The target was the HPr domain-containing protein of Peribacillus, possibly just one domain of it: MNQTISSKLTFDKKLSMQQIMDLFEISKNYEGSIYFVCKNRVVEPERLSKLVSFMLTLEDCSDLKIMIEGPEVQAIMQKINECCAGSYVSEDKMDFVVHSNHKIKL

The starting binder was a nanobody of 123 residues: QVQLQESGGGLVQPGGSLRLSCAASGDLSNIRIVGWYRQAPGHQRELVAVKLHGGNTIYTESVKGRFTISRDNARKMVYLQMNSLKPEDTAVYYCNAYKRLSSSGGGDGYDYWGQGTQVTVSS

The two are predicted to dock like this:
Amino acid sequence: MNQTISSKLTFDKKLSMQQIMDLFEISKNYEGSIYFVCKNRVVEPERLSKLVSFMLTLEDCSDLKIMIEGPEVQAIMQKINECCAGSYVSEDKMDFVVHSNHKIKL
Amino acid sequence: QVQLQESGGGLVQPGGSLRLSCAASGDLSNIRIVGWYRQAPGHQRELVAVKLHGGNTIYTESVKGRFTISRDNARKMVYLQMNSLKPEDTAVYYCNAYKRLSSSGGGDGYDYWGQGTQVTVSS
């Protein structure tokens, strides 16, 4: 099943190292793709050293856009939200799209 | 192994246009992101425009509406059309591809970079 969801989290606290490691584990174990976007940077949280660097510099961008492509994207977004609980103050859901495998395109 | 080669850079006046090209070759399986980054002297390399696996695009805010990323899958090319160029766009532009090691799930991967092409916007 091919789905896309995106959401924006507004952070008021830096993530702990444990939260960063949990994000990495969620991403490593997910067959689809997860992207974190902030201003001029994009990272896949499955890339641990880049994720650590990205999250340590997040103060320049209090809003983090999260994009997920693959199966069960709502469940994965929920896991990410739970992982970051206590560190963000708001979530704005932006898009949810289910992609068709149909040859006819609209 | 992925090989990337940029072309199309040069000197242009403010308000001008350039089209950057990136030719990709080698084993292109499991590429998740392709696109363009830039680096000005004394600055960190920054995202300009990328295409994600699912077809979504991301542009840095300063180039939205002026730059357009596109690709030609048959020729294995990625393009960056750069319009309304400003002195602030002066940088070395790099083609980038991120290739995941596993096709079946998330994990580590590699970035591949071209050598860079200089874009200079000067009055």

Residues are numbered sequentially along each chain, not by an antibody scheme. Nothing here was measured: every structure and every outcome is a prediction.

The site centered on target strands carrying Tyr35, Val37, Val42 and Met67, bordered by the acidic Glu44, Glu46 and Glu69 and the basic Arg47 and Lys50. The binder's CDR1 and CDR2 loops lay on the strands, its framework met target Asn40, and CDR3 reached the charged residues and the target's loop from Tyr30 to Gly32. Each trial was compared with the reference, the best design up to that point, which at first was the starting nanobody.

## Trial 1: position 54

Binder Gly54, whose backbone hydrogen-bonded to target Glu69, was changed to Tyr. The variant ranked lower and was set aside. The tyrosine kept that bond, added one to target Asn2, and lay against Asn2, Glu69, Gly70 and His99. These gains do not explain the drop.

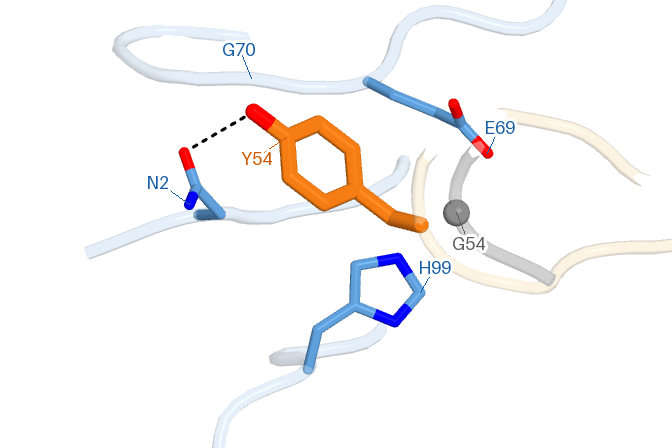
Gly54 to Tyr near target Asn2, Glu69, Gly70 and His99, with the old side chain gray, the new one orange and target residues blue. Dashes in these pictures mark polar contacts in a single prediction; the text follows the consensus of the predictions, so the two can differ.

## Trial 2: positions 100 and 104

The binder changes were Arg100 to Tyr and Ser104 to Thr. The arginine had formed a salt bridge with target Glu46 and hydrogen bonds to the backbone of Glu31 and Gly32, while the serine only grazed Glu31. The pair was predicted to destabilize the complex greatly, and no reliable binding mode emerged. Losing arginine's charge and hydrogen-bond donors was the likelier cause.

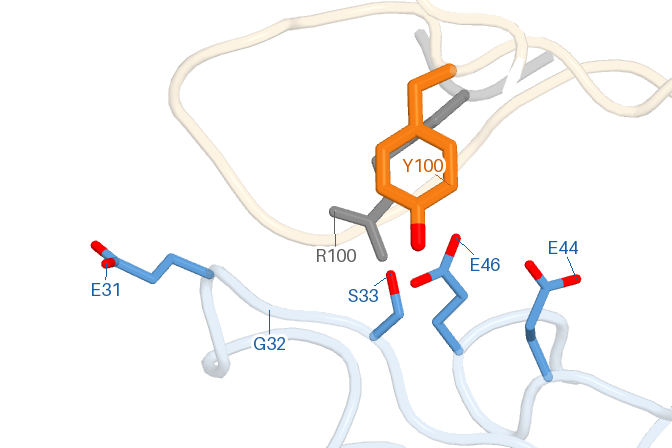
Arg100 to Tyr, overlaid on the reference pose, near target Glu31, Gly32 and Glu46.

## Trial 3: positions 52 and 98

Binder Leu52, which rested on target Tyr35 and Met67, was changed to Gln. Binder Tyr98, which lay against target Glu44 and Arg47 and hydrogen-bonded to Glu46, became Gly. This design ranked far lower and could not be placed with confidence. A polar amide on a hydrophobic patch and the removal of an entire ring could each have been costly.

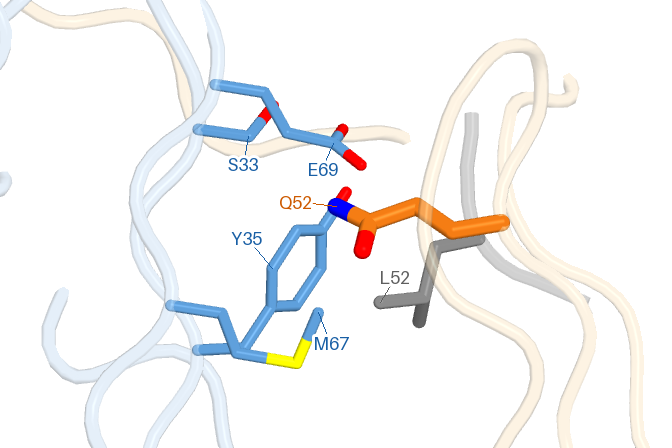
Leu52 to Gln, overlaid on the reference pose, near target Tyr35 and Met67.

## Trial 4: positions 56 and 100

Binder Asn56 to Val was combined with Arg100 to Tyr. The asparagine had touched target Met67 and hydrogen-bonded to Glu69, and the arginine had held target Glu46 and the nearby loop. The changes were predicted to impair binding severely, leaving the pose uncertain. The arginine's loss, shared with trial 2, may have been enough, so little could be learned about valine.

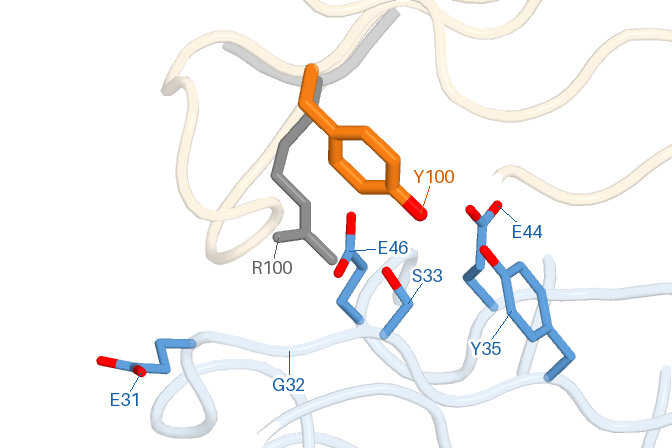
Arg100 to Tyr, overlaid on the reference pose, near target Gly32, Glu44 and Glu46.

## Trial 5: positions 58 and 106

The binder received Ile58 to Met and Gly106 to Asp. The isoleucine had sat on target Val37 and Met67, and the glycine had made a backbone-to-backbone hydrogen bond with Tyr30. The variant was predicted to bind much more weakly and had no dependable pose. Methionine may have fitted less snugly, or aspartate may have disturbed a turn that relied on glycine's flexibility.

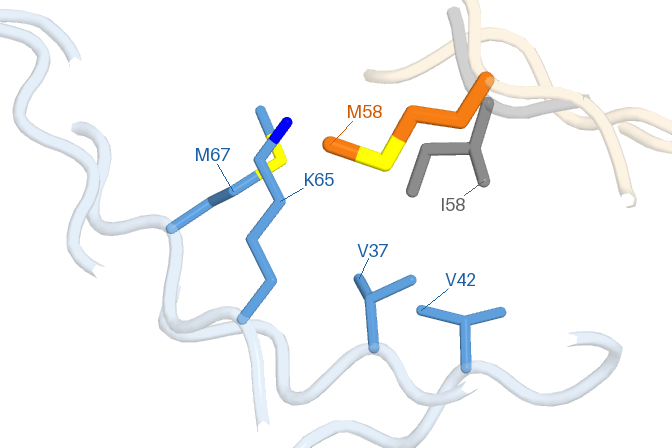
Ile58 to Met, overlaid on the reference pose, near target Val37, Val42 and Met67.

## Trial 6: positions 33, 54 and 101

This trial combined binder Ile33 to Arg, Gly54 to Tyr and Leu101 to Pro. The isoleucine had rested on target Tyr35 and Glu44, the glycine had bonded to Glu69, and the leucine had no lasting contact. The set was predicted to stabilize the complex, and all three changes entered the reference.

Arg33 formed a salt bridge with target Glu44 and touched Val42, although it came close to the like-charged Arg47. Tyr54 hydrogen-bonded to target Asn2 and lay against Glu69, His99 and Lys103, while Pro101 only brushed Lys28. Elsewhere, binder Leu28 and Val34 met target Leu106, and the backbone of binder Arg32 bonded to target Tyr35. Since Tyr54 alone had ranked lower, the gain presumably needed the new salt bridge, a proline-stiffened CDR3, or both.

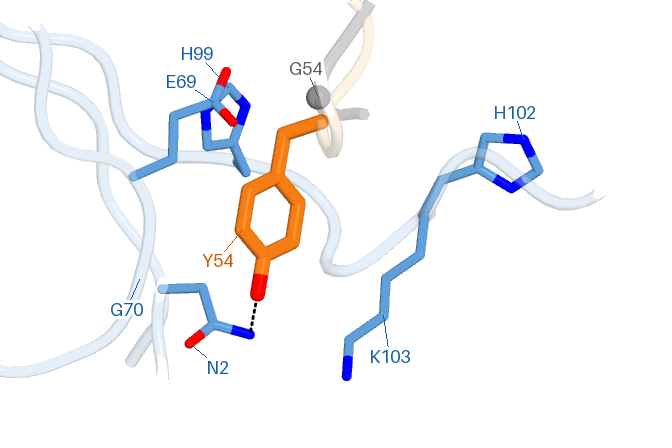
Gly54 to Tyr near target Asn2, Glu69, His99 and Lys103.

## Trial 7: positions 54, 107 and 110

The binder changes were Tyr54 to Asn, Gly107 to Lys and Tyr110 to Leu. Tyr54 had spanned target Asn2, Glu69, His99 and Lys103, whereas Gly107 and Tyr110 only skimmed Lys28 and Arg47, respectively. Together the changes were predicted to be highly damaging.

Asn54 reached only target Glu69, Lys107 gained a backbone bond to Lys28, and Leu110 stayed marginal. The contacts with target Leu106 disappeared, as did binder Asn56's bond to Glu69. A smaller interface around CDR2 probably contributed.

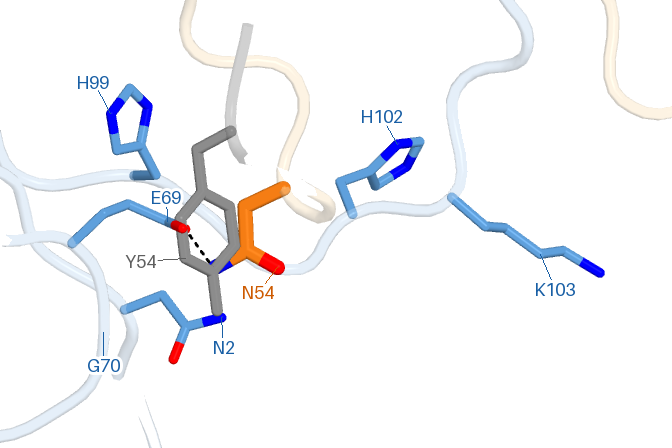
Tyr54 to Asn near target Asn2, Glu69, His99 and Lys103.

## Trial 8: positions 100 and 108

Binder Arg100 to Tyr was paired with Asp108 to Asn. The arginine still held target Glu31, Gly32 and Glu46, and the aspartate had hydrogen-bonded along Arg47, Leu48 and Ser49. The design ranked far lower, with no trustworthy pose. Suspicion again fell on the missing arginine, though neutral asparagine may also have accepted hydrogen bonds less well than aspartate.

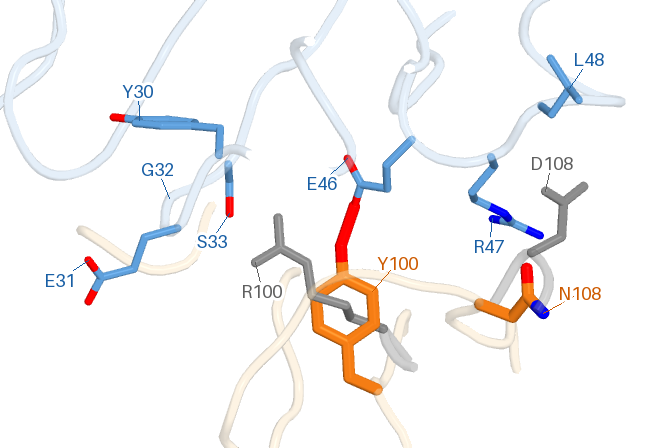
Arg100 to Tyr and Asp108 to Asn near target Glu31, Gly32, Glu46, Arg47 and Leu48.

## Trial 9: positions 52 and 109

Binder Leu52, on target Tyr35 and Met67, was changed to Phe, and binder Gly109, at the fringe of target Arg47, to Asp. The pair was predicted to improve binding, and both were carried forward.

Phe52 kept leucine's partners and added target Val42, while Asp109 made no stable contact. Binder Arg32 gained bonds to the backbone of target Glu31 and Gly32, and Arg33 moved from Val42 onto Tyr35. The framework lost its contact with Val42 and a bond to Asn40. Fuller coverage of the hydrophobic patch by the ring was a plausible reason, but an indirect effect of Asp109 could not be excluded.

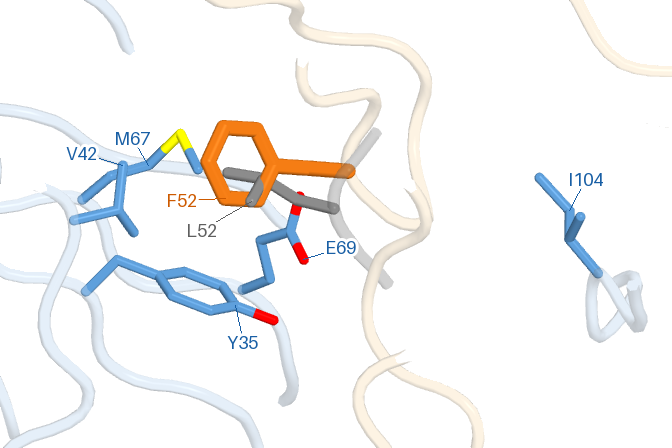
Leu52 to Phe near target Tyr35, Val42 and Met67.

## Trial 10: positions 52, 53 and 98

The binder took Phe52 to Met, His53 to Met and Tyr98 to His. Phe52 had covered the hydrophobic patch, His53 had touched target Ile104 and bonded to its backbone, and Tyr98 had engaged Glu44, Glu46 and Arg47. Much weaker binding was predicted.

Met52 traded target Val42 for Glu69, and Met53 touched Lys103 and made backbone bonds to Glu69 and Ile104. His98 kept the bond to target Glu46 but no longer lay against Glu44 and Arg47. Binder Arg32, Asn56 and Arg100 also lost contacts. Poorer packing at positions 52 and 98 may have outweighed the gains, which included a salt bridge from binder Arg33 to target Glu46.

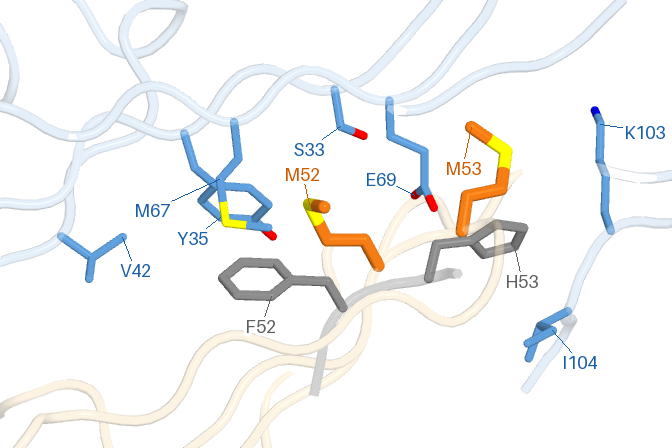
Phe52 to Met and His53 to Met near target Tyr35, Val42, Met67, Glu69 and Ile104.

## Trial 11: positions 33, 52 and 53

Here the binder changes were Arg33 to Lys, Phe52 to Leu and His53 to Arg. The old residues had engaged, in turn, target Tyr35 and Glu44, the hydrophobic patch, and Ile104. The combination was predicted to be tolerated, ranking about level with the reference, which was kept.

Lys33 preserved both the packing and the salt bridge, without crowding target Arg47. Leu52 gave up target Val42, but binder Leu47 and Ile58 picked it up. Arg53 let go of target Ile104 and merely grazed Glu69. Retaining a positive charge at 33 and a hydrophobic side chain at 52 apparently sufficed.

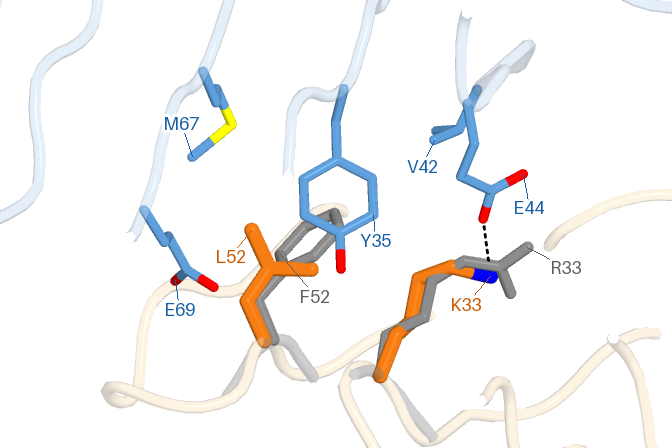
Phe52 to Leu and Arg33 to Lys near target Tyr35, Val42, Glu44 and Met67.

## Trial 12: positions 54, 58 and 98

Binder Tyr54 to Phe came with Ile58 to Leu and Tyr98 to Arg. Tyr54 had hydrogen-bonded to target Asn2, Ile58 had rested on Val37, and Tyr98 had lain against Glu44 and Arg47 while bonding to Glu46. The set was predicted to destabilize the complex sharply, and its pose was unresolved. Repulsion between Arg98 and target Arg47, the missing hydroxyl at 54 and the altered branching at 58 were all possible causes.

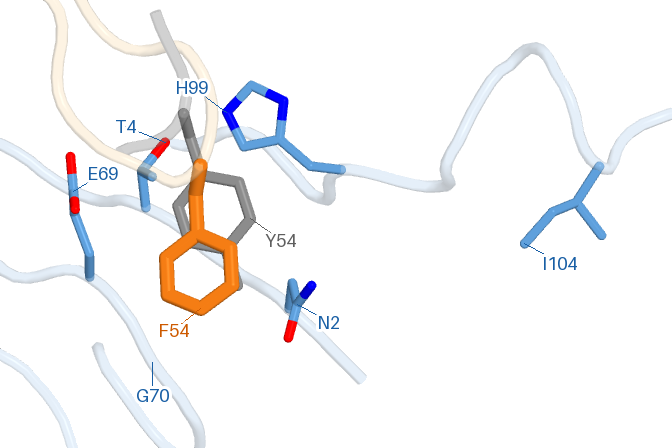
Tyr54 to Phe near target Asn2, Glu69 and His99.

## Trial 13: position 52

Binder Phe52, lying across target Tyr35, Val42 and Met67, was changed to Ser. This single change was predicted to impair binding greatly. Serine still touched target Tyr35 and hydrogen-bonded to Glu69, but it reached neither Val42 nor Met67. Binder His53 lost its bond to target Ile104, and binder Tyr110 came away from Glu46 and Arg47. New hydrogen bonds, here and elsewhere, seemingly could not replace hydrophobic bulk.

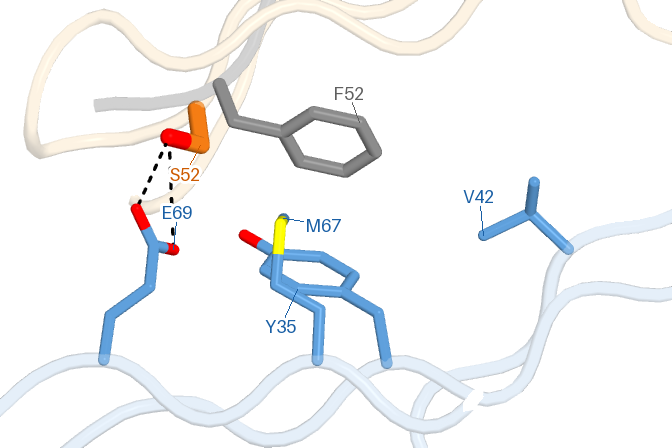
Phe52 to Ser near target Tyr35, Val42, Met67 and Glu69.

## Trial 14: positions 33, 58 and 100

The binder changes were Arg33 to Ile, Ile58 to Arg and Arg100 to Ser. The arginines had paired with target Glu44 and Glu46, respectively, Arg100 also bonding to the backbone of Ser27 and Tyr30 to Gly32. Ile58 had sat on target Val37. The variant ranked far lower and found no convincing pose. Removing both salt bridges while putting a charge on a hydrophobic spot probably accounted for this.

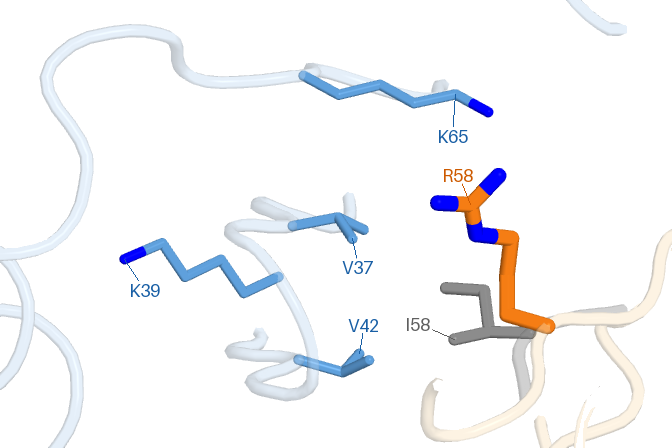
Ile58 to Arg, overlaid on the reference pose, near target Val37, Lys39, Val42 and Lys65.

## Trial 15: position 28

Binder Leu28, which touched the target's terminal Leu106, was changed to Thr. The variant was predicted to bind more tightly and became the reference. Thr28 had no persistent target contact, and binder Arg100 lost its bond to target Glu31, so the contacts did not explain the gain. A small polar residue may simply have suited this part of CDR1.

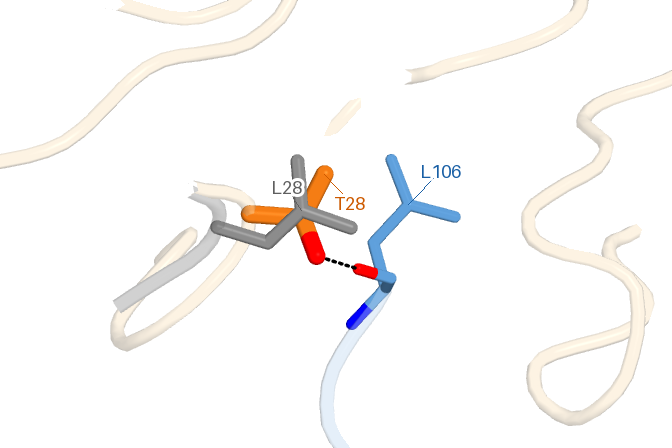
Leu28 to Thr near target Leu106.

## Trial 16: positions 28, 33 and 100

The binder received Thr28 to Trp, Arg33 to His and Arg100 to Tyr. The threonine had been free of the target, and the arginines had held their salt bridges and neighboring contacts. The changes were predicted to be very damaging.

The pose shifted, and Trp28 found no steady partner. His33 stayed on target Tyr35 but offered Glu44 only a hydrogen bond, while Tyr100 scarcely reached Glu46 and lost the backbone bonds. The absence of positive charge opposite both glutamates was the likely reason.

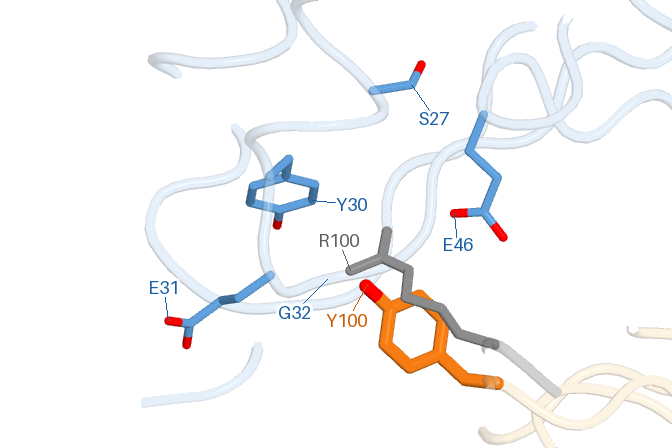
Arg100 to Tyr near target Ser27, Tyr30, Glu31, Gly32 and Glu46.

## Trial 17: positions 32, 54 and 111

Binder Arg32 to Gln was joined by Tyr54 to Phe and Asp111 to Gly. Arg32 had hydrogen-bonded to target Glu31, Gly32, Ser33 and Tyr35, and Tyr54 to Asn2. Asp111 had formed salt bridges with target Arg47 and Lys50. The design ranked far lower, without a credible pose. Each change removed a polar group or charge used at the interface, so none could be singled out.

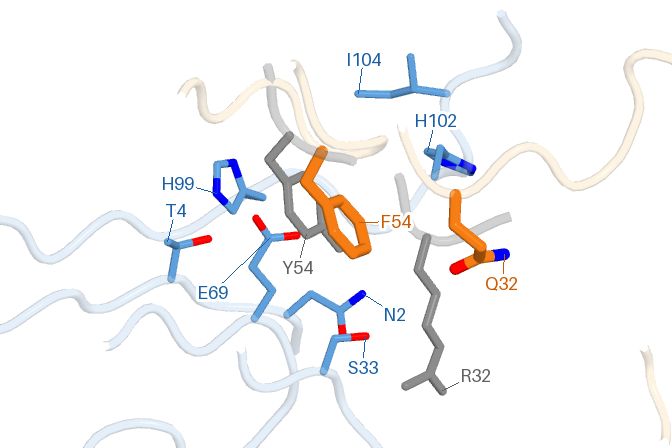
Tyr54 to Phe and Arg32 to Gln near target Asn2, Ser33, Glu69 and His99.

## The final design

The best design overall came from trial 15: QVQLQESGGGLVQPGGSLRLSCAASGDTSNIRRVGWYRQAPGHQRELVAVKFHYGNTIYTESVKGRFTISRDNARKMVYLQMNSLKPEDTAVYYCNAYKRPSSSGGGDDYDYWGQGTQVTVSS

It carried Leu28 to Thr, Ile33 to Arg, Leu52 to Phe, Gly54 to Tyr, Leu101 to Pro and Gly109 to Asp. It ranked far higher than the starting nanobody, and its interface was predicted with confidence.

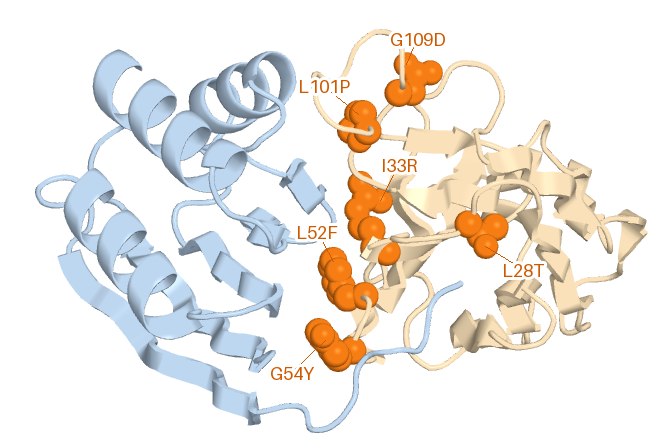
The final complex, with the target pale blue, the binder pale orange and side chains that differ from the start as orange spheres.

## What the predictions favored

At the center, the predictions favored a bulky hydrophobic residue at binder position 52, over target Tyr35, Val42 and Met67. Phe served, as did Leu, while Ser alone was predicted to be highly damaging. Beside it, Ile58 covered target Val37, and every design that replaced it, always with other changes, ranked far lower.

Around that center, they favored matched charges: Arg or Lys at binder position 33 for target Glu44, Arg100 for Glu46 and the adjacent loop backbone, and Asp111 for Arg47 and Lys50. Binder Arg32 added hydrogen bonds, and Tyr98 combined a broad ring with a bond to target Glu46. This evidence came from combined changes and was most consistent for Arg100. At the edges, the predictions preferred Thr to Leu at binder position 28, and favored Tyr54 only alongside other changes.

The changes to avoid, by these predictions, were small or polar residues on the hydrophobic patch, loss of the charges facing the target's glutamates, and removal of the Tyr98 ring. Added contacts alone did not guarantee a higher rank.